# Fitting a nanobody to the strands of RimI

How can a binder grip a surface where aromatic rings lie beside acidic side chains? The rings offer nonpolar area to bury, while the carboxylates need water or polar partners. That is the problem posed by a group of β-strands and loops on the ribosomal protein S18 acetylase RimI from Bacillales.

Target sequence: MHFLSIKWMEWQKQPIEETDSIILRQATLEDYEMRVRLSVSAFGLDEKDARAMESKVFEDNTEMLMIDVNDETVGKIRVSREEGQPWIYGFSILPEHQGKRRGRKVLRRVIQEQGSTGYSIYLEVETKNDHALGLYKSVGFKVVHVQDYYRYQRV

Starting nanobody: QVQLVESGGGLVQAGGSLRLSCTASGRISRIVLSAWFRQAPGKEREFLATVTWPSGMAYYMDSVKGRFTISRDKGKNTVYLQMDSLKPEDTAVYYCTAGTLSNLGTEYWGQGTQVTVSS

Folding the sequences together gives this model.
């Protein structure tokens, strides 16, 4: 019986529309409470776990970016580089700022800033997350691998 | 090109704990996914848990969730399986796997390490 599918997606290097209203900036310690709020709302963590996780963000060798729209911080995203290949994860936007149009604009900005000559951008998404899958496809990501895991069962 | 070596298996009493390690060597750049499986004599191989290397996100089968913890250490090219509250039905050969970015459809497998849980 099928248990888990993880989809690995690759940006296909299509031209993207530039957006000037979305600013990606490096997170600072002053962003701590916002990062906690985002992690609780997006990942279902209880507040204690979210605080523990976000207190260690600068001890990690990954990049944490805050997403600003019209001078208001509305989200965050993390970037890890695996031998120069950017992997994005932890993308979250506050519920009051969500929408397909906004999500796409933010992702296009991330792609514009994180894409480089000779490298593409990767991400992982669990198969059951249909909304995220559709959003990533809409900005030029394509599924390049599906990793399936099965539960052992007697027949 | 990539070799995986499991260690940490052995004999343990029911209720005990073991920590398995799986260290990658060779051309080990670009590992992006690791997993643990087990196979008891006369049974089919069973998926247990997986971890993604870029994010560290872990996924578990219900039979081991809460008792087993998978993690990875990028600096040591090592994936771990912490096994707590062991039961006799956990007796099996445990295998680690790894997938690389350049070869996402191909999994490398270790030789296995025996875990025996006595009642």
């Amino acid at each position: 019986m099928h248990f888990l599918s993880i989809k690995w997606m690759e940006w296909q290097k299509q031209p993207i529309e530039e957006t000037d209203s979305i600013i990606l900036r490096q997170a600072t310690l002053e962003d701590y409470e916002m990062r906690v709020r985002l992690s609780v709302s997006a990942f279902g963590l209880d507040e204690k776990d979210a605080r523990a996780m976000e207190s260690k963000v600068f001890e990690d060798n990954t990049e944490m970016l805050m997403i600003d729209v019209n001078d208001e911080t509305v989200g965050k995203i993390r970037v890890s580089r695996e031998e120069g290949q950017p992997w994005i994860y932890g993308f979250s936007i506050l519920p009051e700022h969500q929408g397909k149009r906004r999500g796409r604009k933010v992702l296009r900005r991330v792609i514009q800033e994180q894409g480089s000559t000779g490298y593409s951008i990767y991400l992982e998404v669990e198969t059951k997350n249909d909304h995220a899958l559709g959003l990533y496809k809409s900005v030029g990501f394509k599924v390049v691998h599906v990793q399936d895991y099965y539960r052992y069962q007697r027949v | 090109q990539v070799q995986l070596v499991e260690s940490g298996g052995g004999l343990v009493q029911a209720g005990g704990s073991l920590r398995l390690s799986c260290t990658a060597s060779g051309r080990i750049s670009r590992i992006v996914l690791s997993a643990w499986f087990r196979q008891a004599p006369g049974k089919e191989r069973e998926f247990l848990a997986t971890v993604t290397w870029p994010s560290g996100m872990a996924y578990y089968m219900d039979s081991v969730k809460g008792r087993f913890t998978i993690s990875r250490d990028k600096g040591k090219n090592t994936v771990y399986l912490q096994m707590d509250s062991l039961k006799p039905e956990d007796t099996a050969v445990y295998y680690c796997t790894a997938g690389t970015l350049s070869n996402l459809g191909t999994e490398y497998w270790g030789q296995g390490t025996q875990v025996t849980v006595s009642s």

All structures and outcomes here come from computational prediction and evaluation of the interface, not from measurement. Numbering runs sequentially along each chain, without an antibody scheme. Each design makes one mutation in the incumbent, the best nanobody so far.

## CDR1 and CDR2 against the strands

What does S29Y do in CDR1? It is predicted to diminish binding sharply. The binder's Ser29 only grazes the target's Glu83, and the tyrosine design cannot be placed with confidence. A large ring may be hard to accommodate beside this target loop.

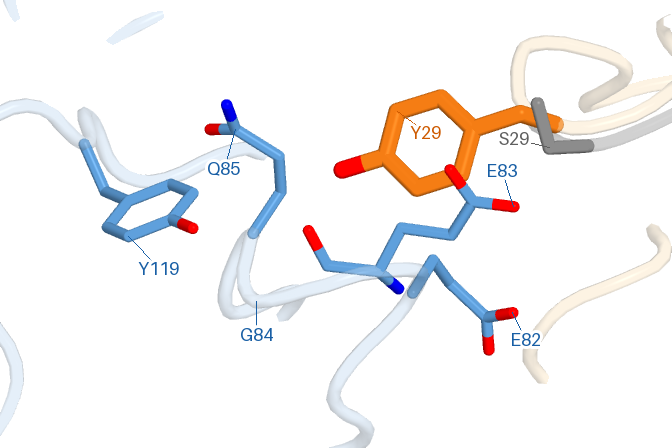
S29Y is overlaid on the earlier pose near target Glu82, Glu83 and Gln85, with the old side chain gray, the new one orange and target residues blue. Dashes in these pictures mark polar contacts in a single prediction; the text goes by what most predictions agree on, which may be fewer bonds.

How does T52N fare in CDR2? Predicted binding falls steeply. The binder's Thr52 rests against target Glu124 and hydrogen-bonds to it, whereas asparagine yields no reliable pose. Both residues can donate hydrogen bonds, so threonine's reach and branched shape may be what matters.

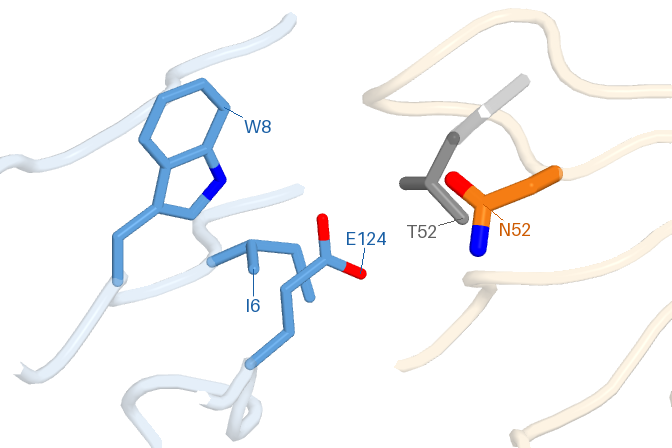
T52N is shown with target Ile6, Trp8 and Glu124.

What follows when Y59V trades a CDR2 ring for a small branched side chain? The mutation is predicted to diminish binding. The binder's Tyr59 lies against target Leu4 and Ile6. The valine design's placement is uncertain, but valine is plausibly too short to cover this nonpolar patch.

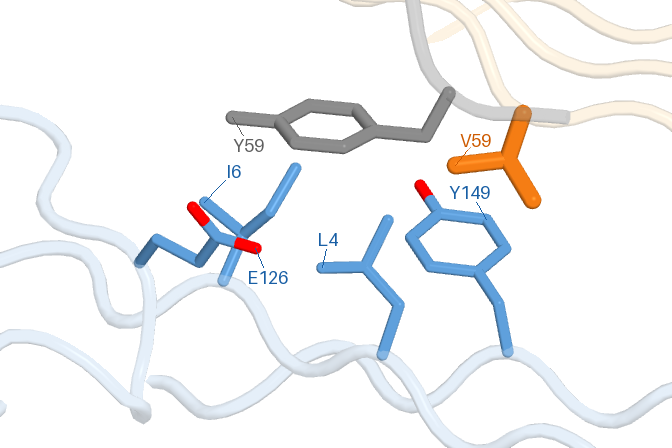
Y59V appears beside target Leu4, Ile6, Glu126 and Tyr149.

And P54A, in the same loop? A large loss of binding is predicted. The binder's Pro54 sits against target Trp87, and no dependable arrangement emerges with alanine. Removing the proline ring takes away both nonpolar surface and backbone restraint, either of which could contribute.

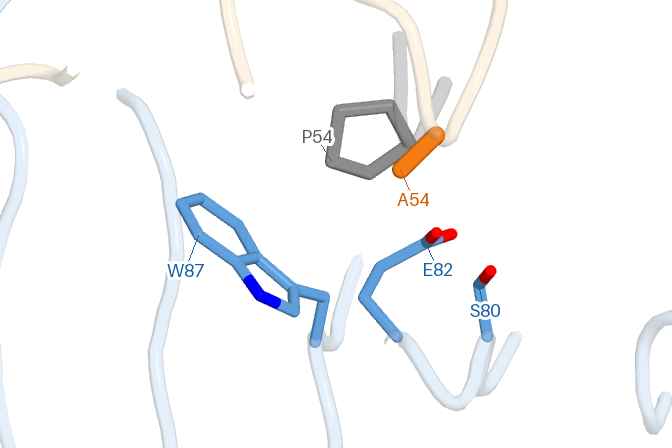
P54A is laid onto the earlier pose near target Ser80, Glu82 and Trp87.

What happens next door with S55Y? It is predicted to diminish binding greatly. The binder's Ser55 touches target Tyr89 and hydrogen-bonds to target Glu124. Tyrosine carries its hydroxyl much farther out and may crowd this spot, though there is no trustworthy pose to confirm that.

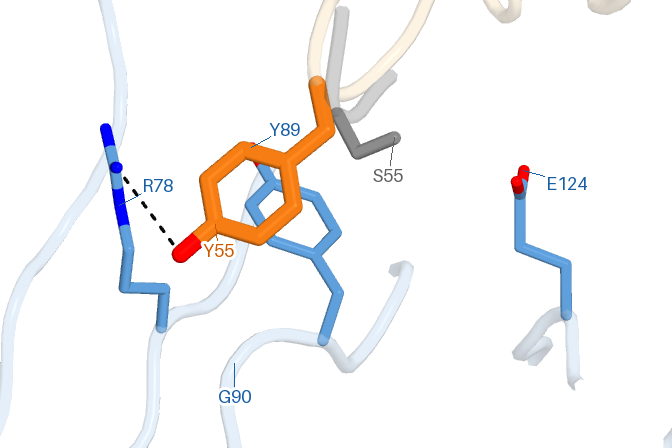
S55Y is shown among target Arg78, Tyr89, Gly90 and Glu124.

Does one extra carbon matter, as in the CDR1 mutation V32I? Here it is predicted to diminish binding severely. The binder's Val32 contacts target Trp8 and Trp87, while the isoleucine design finds no convincing placement. The fit against these rings may be too snug for more bulk.

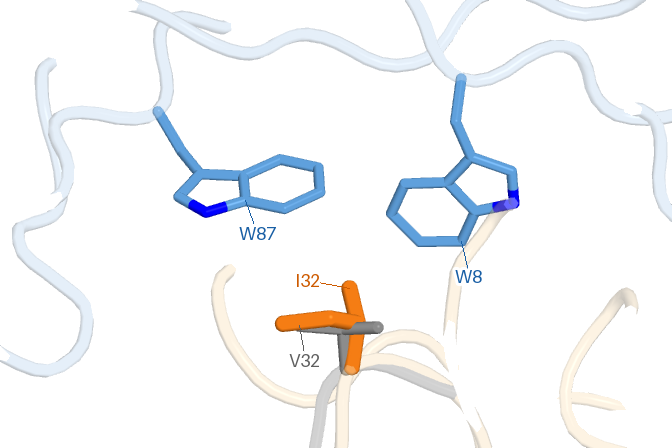
V32I is superimposed on the earlier pose beside target Trp8 and Trp87.

What does P54I bring to CDR2? It is predicted to boost binding, and this design replaces the starting nanobody as the incumbent. Where proline meets only target Trp87, isoleucine also reaches target Glu82 and Tyr89. Broader packing probably outweighs the loss of a backbone hydrogen bond from binder Leu104 to target His145. It also suggests that alanine's problem is size more than the missing proline restraint.

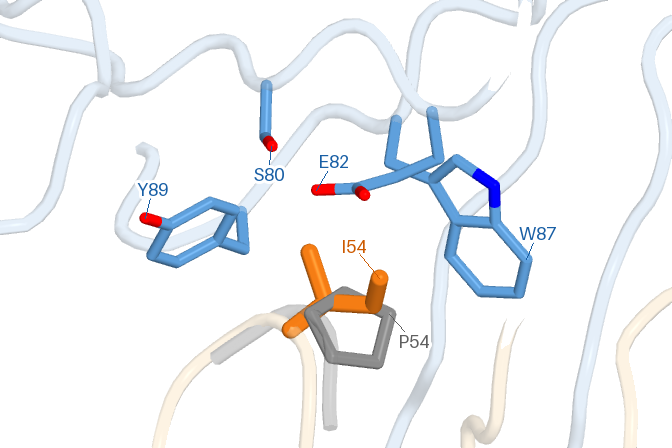
P54I appears with target Ser80, Glu82, Trp87 and Tyr89.

With Ile54 carried forward, how does M57R fare? Predicted binding drops drastically. The binder's Met57, in CDR2, has no lasting target contact, and the arginine design cannot be positioned reliably. The contacts leave this unexplained, but a nearby acid such as target Glu126 is no guarantee that a positive charge will help.

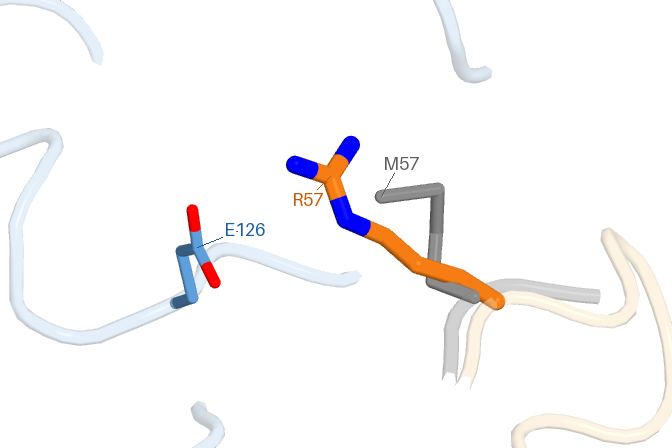
M57R is overlaid on the earlier pose near target Glu126.

## Along CDR3 and CDR1

What is the effect of G105S in CDR3? Predicted binding stays about level, so the incumbent stands. The backbone of binder Gly105 hydrogen-bonds to target His145, whereas serine makes no persistent contact. Meanwhile binder Arg30 gains packing against target Glu83, which may offset the loss.

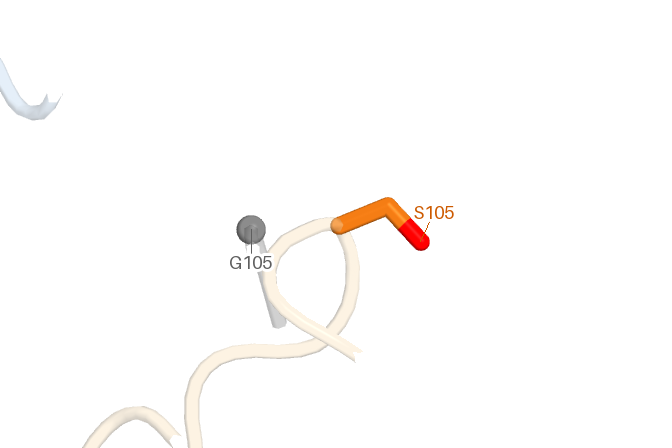
G105S is shown with the old binder laid onto the new pose and no target residue close enough to draw.

Does it matter if I28T makes CDR1 more polar? Binding is predicted to be essentially unchanged, and the mutation is not kept. Neither side chain steadily engages the target, which probably explains the tolerance.

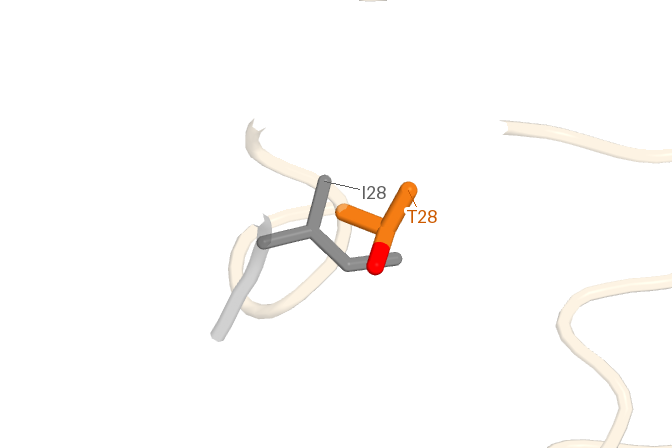
I28T is shown with no target residue within drawing range.

What about S29G, which removes a CDR1 side chain altogether? A boost in binding is predicted, making this design the incumbent. Glycine, like serine, only brushes target Glu83, so contacts do not account for the gain. Taken with the tyrosine result, it suggests that the loop benefits from little bulk or more backbone freedom here.

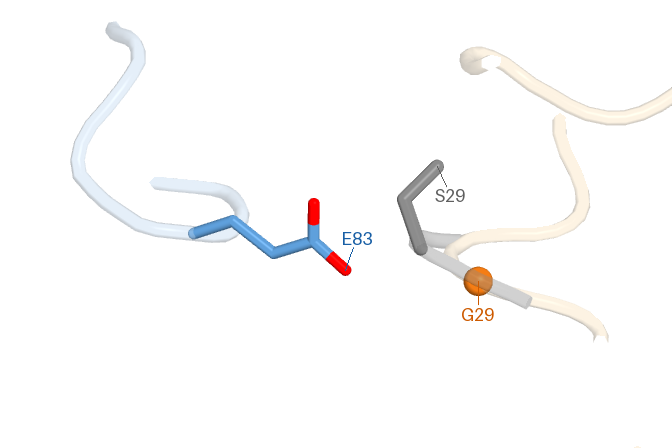
S29G appears beside target Glu83.

How does G99K, which adds a long charged side chain to CDR3, compare? It is predicted to boost binding and joins Gly29 and Ile54 in the incumbent. Glycine has no regular target partner, but lysine lies against target Gln147 and hydrogen-bonds to it. Its hydrocarbon stem offers packing surface, and its amino group suits an amide oxygen.

Framework contacts appear too: binder Phe37 meets target Gln153, binder Glu44 forms a salt bridge with target Arg154, and binder Arg45 touches target Val155. In exchange, binder Val32 leaves target Trp87, and binder Ser55 loses its hydrogen bond to target Glu124. The benefit may therefore reflect a wider adjustment of the interface.

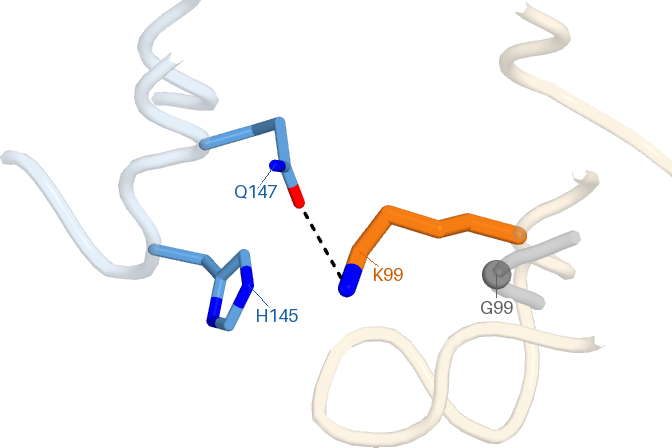
G99K is shown with target His145 and Gln147.

What comes of T106V, which swaps a hydroxyl for a methyl in CDR3? Predicted binding hardly moves, and threonine stays. Neither residue holds a target contact. Elsewhere, binder Lys99 gains a hydrogen bond to target His145 while the framework loses several contacts with target Gln153 and Arg154, changes that may roughly cancel.

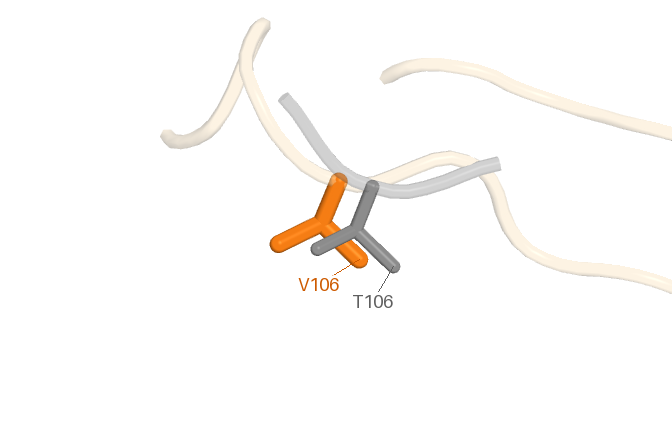
T106V appears with no target residue near enough to draw.

And L104K, in the same loop? This mutation is predicted to diminish binding. In the incumbent, Leu104 nestles against target Trp8 and His145 and again has its backbone hydrogen bond to that histidine. Lysine merely skims the histidine, suggesting that these rings prefer a branched nonpolar partner.

Farther away, binder Arg30 shifts its salt bridge from target Glu82 to Glu83, and the framework loses contacts with target Tyr152 and Gln153.

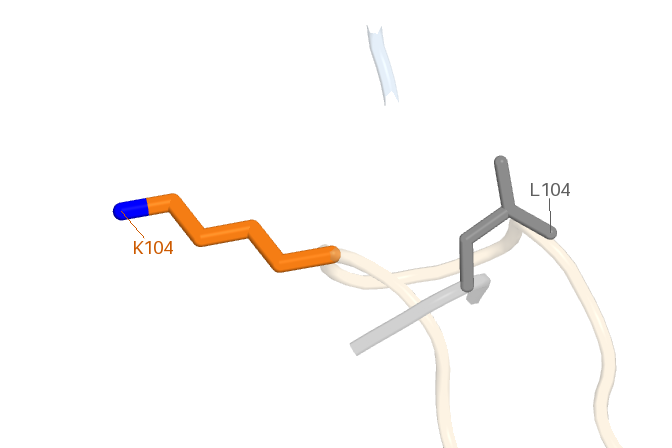
L104K is shown with the old binder overlaid on the new pose and no target residue in drawing range.

## The CDR2 side of the interface

Does A58T alter the picture? Predicted binding remains much the same, and the incumbent is retained. Neither alanine nor threonine consistently touches the target. Binder Ser55 regains its hydrogen bond to target Glu124 while binder Glu44 loses its salt bridge to target Arg154, possibly an even trade.

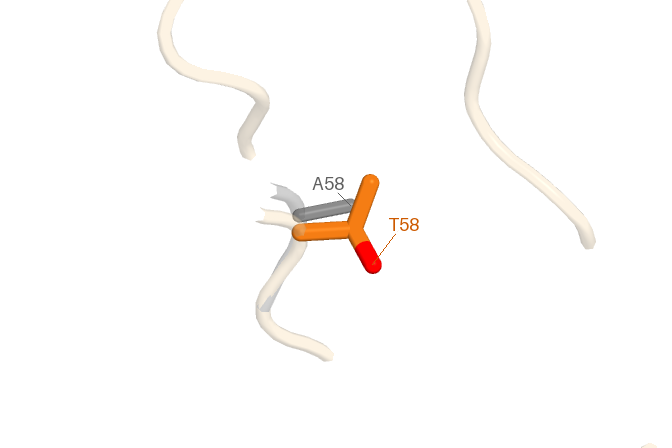
A58T is shown without target residues, as none lies close enough.

What happens when I54S puts a hydroxyl in place of a hydrocarbon branch? It is predicted to diminish binding, so isoleucine remains. Serine hydrogen-bonds to target Glu124 but gives up the packing against target Glu82, Trp87 and Tyr89. Contacts with target Glu83, Arg154 and Val155 also disappear elsewhere. Across proline, alanine, isoleucine and serine, nonpolar coverage seems to matter more here than an extra hydrogen bond.

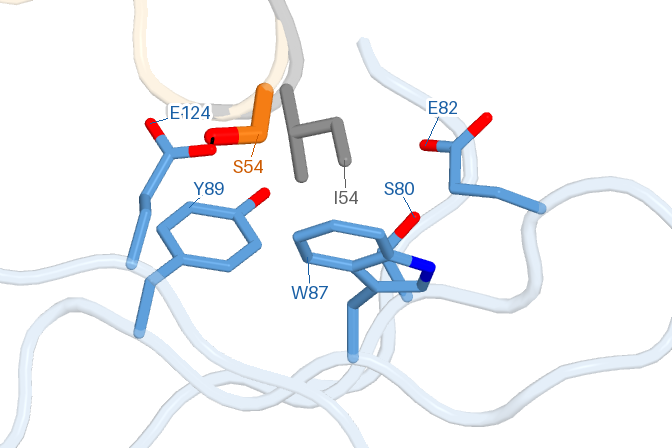
I54S appears among target Ser80, Glu82, Trp87, Tyr89 and Glu124.

## The interface as a whole

The best design carries S29G, P54I and G99K. Together they are predicted to boost binding greatly over the start, and the interface is modelled with moderate confidence.

Final nanobody: QVQLVESGGGLVQAGGSLRLSCTASGRIGRIVLSAWFRQAPGKEREFLATVTWISGMAYYMDSVKGRFTISRDKGKNTVYLQMDSLKPEDTAVYYCTAKTLSNLGTEYWGQGTQVTVSS

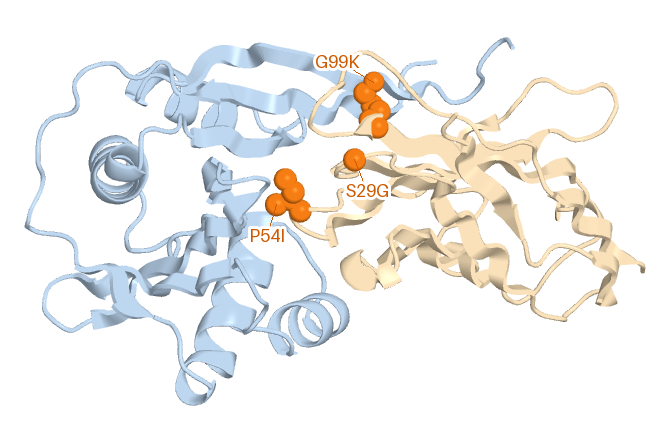
The final complex shows the target in pale blue and the binder in pale orange, with side chains that differ from the start as orange spheres.

What does RimI want from a binder? The predictions favor nonpolar side chains sized to its rings: binder Ile54 against target Trp87 and Tyr89, binder Val32 against target Trp8, and binder Leu104 against target Trp8 and His145. Polar partners complete the fit, with binder Lys99 reaching target Gln147, and binder Arg30 and Lys74 pairing with target Glu82.

The model also relies on positions that no mutation tests. The binder's Leu33, Ala35, Phe37, Phe47 and Thr50 surround target Tyr149, and its framework from Glu44 to Phe47 holds the target's C-terminal tail through packing, backbone hydrogen bonds and a salt bridge.

Elsewhere on the binder, the predictions favor glycine at 29, threonine at 52, serine at 55 and tyrosine at 59. They disfavor added bulk at 29, 32 and 55, small side chains at 54 and 59, asparagine at 52, and positive charge at 57 or 104.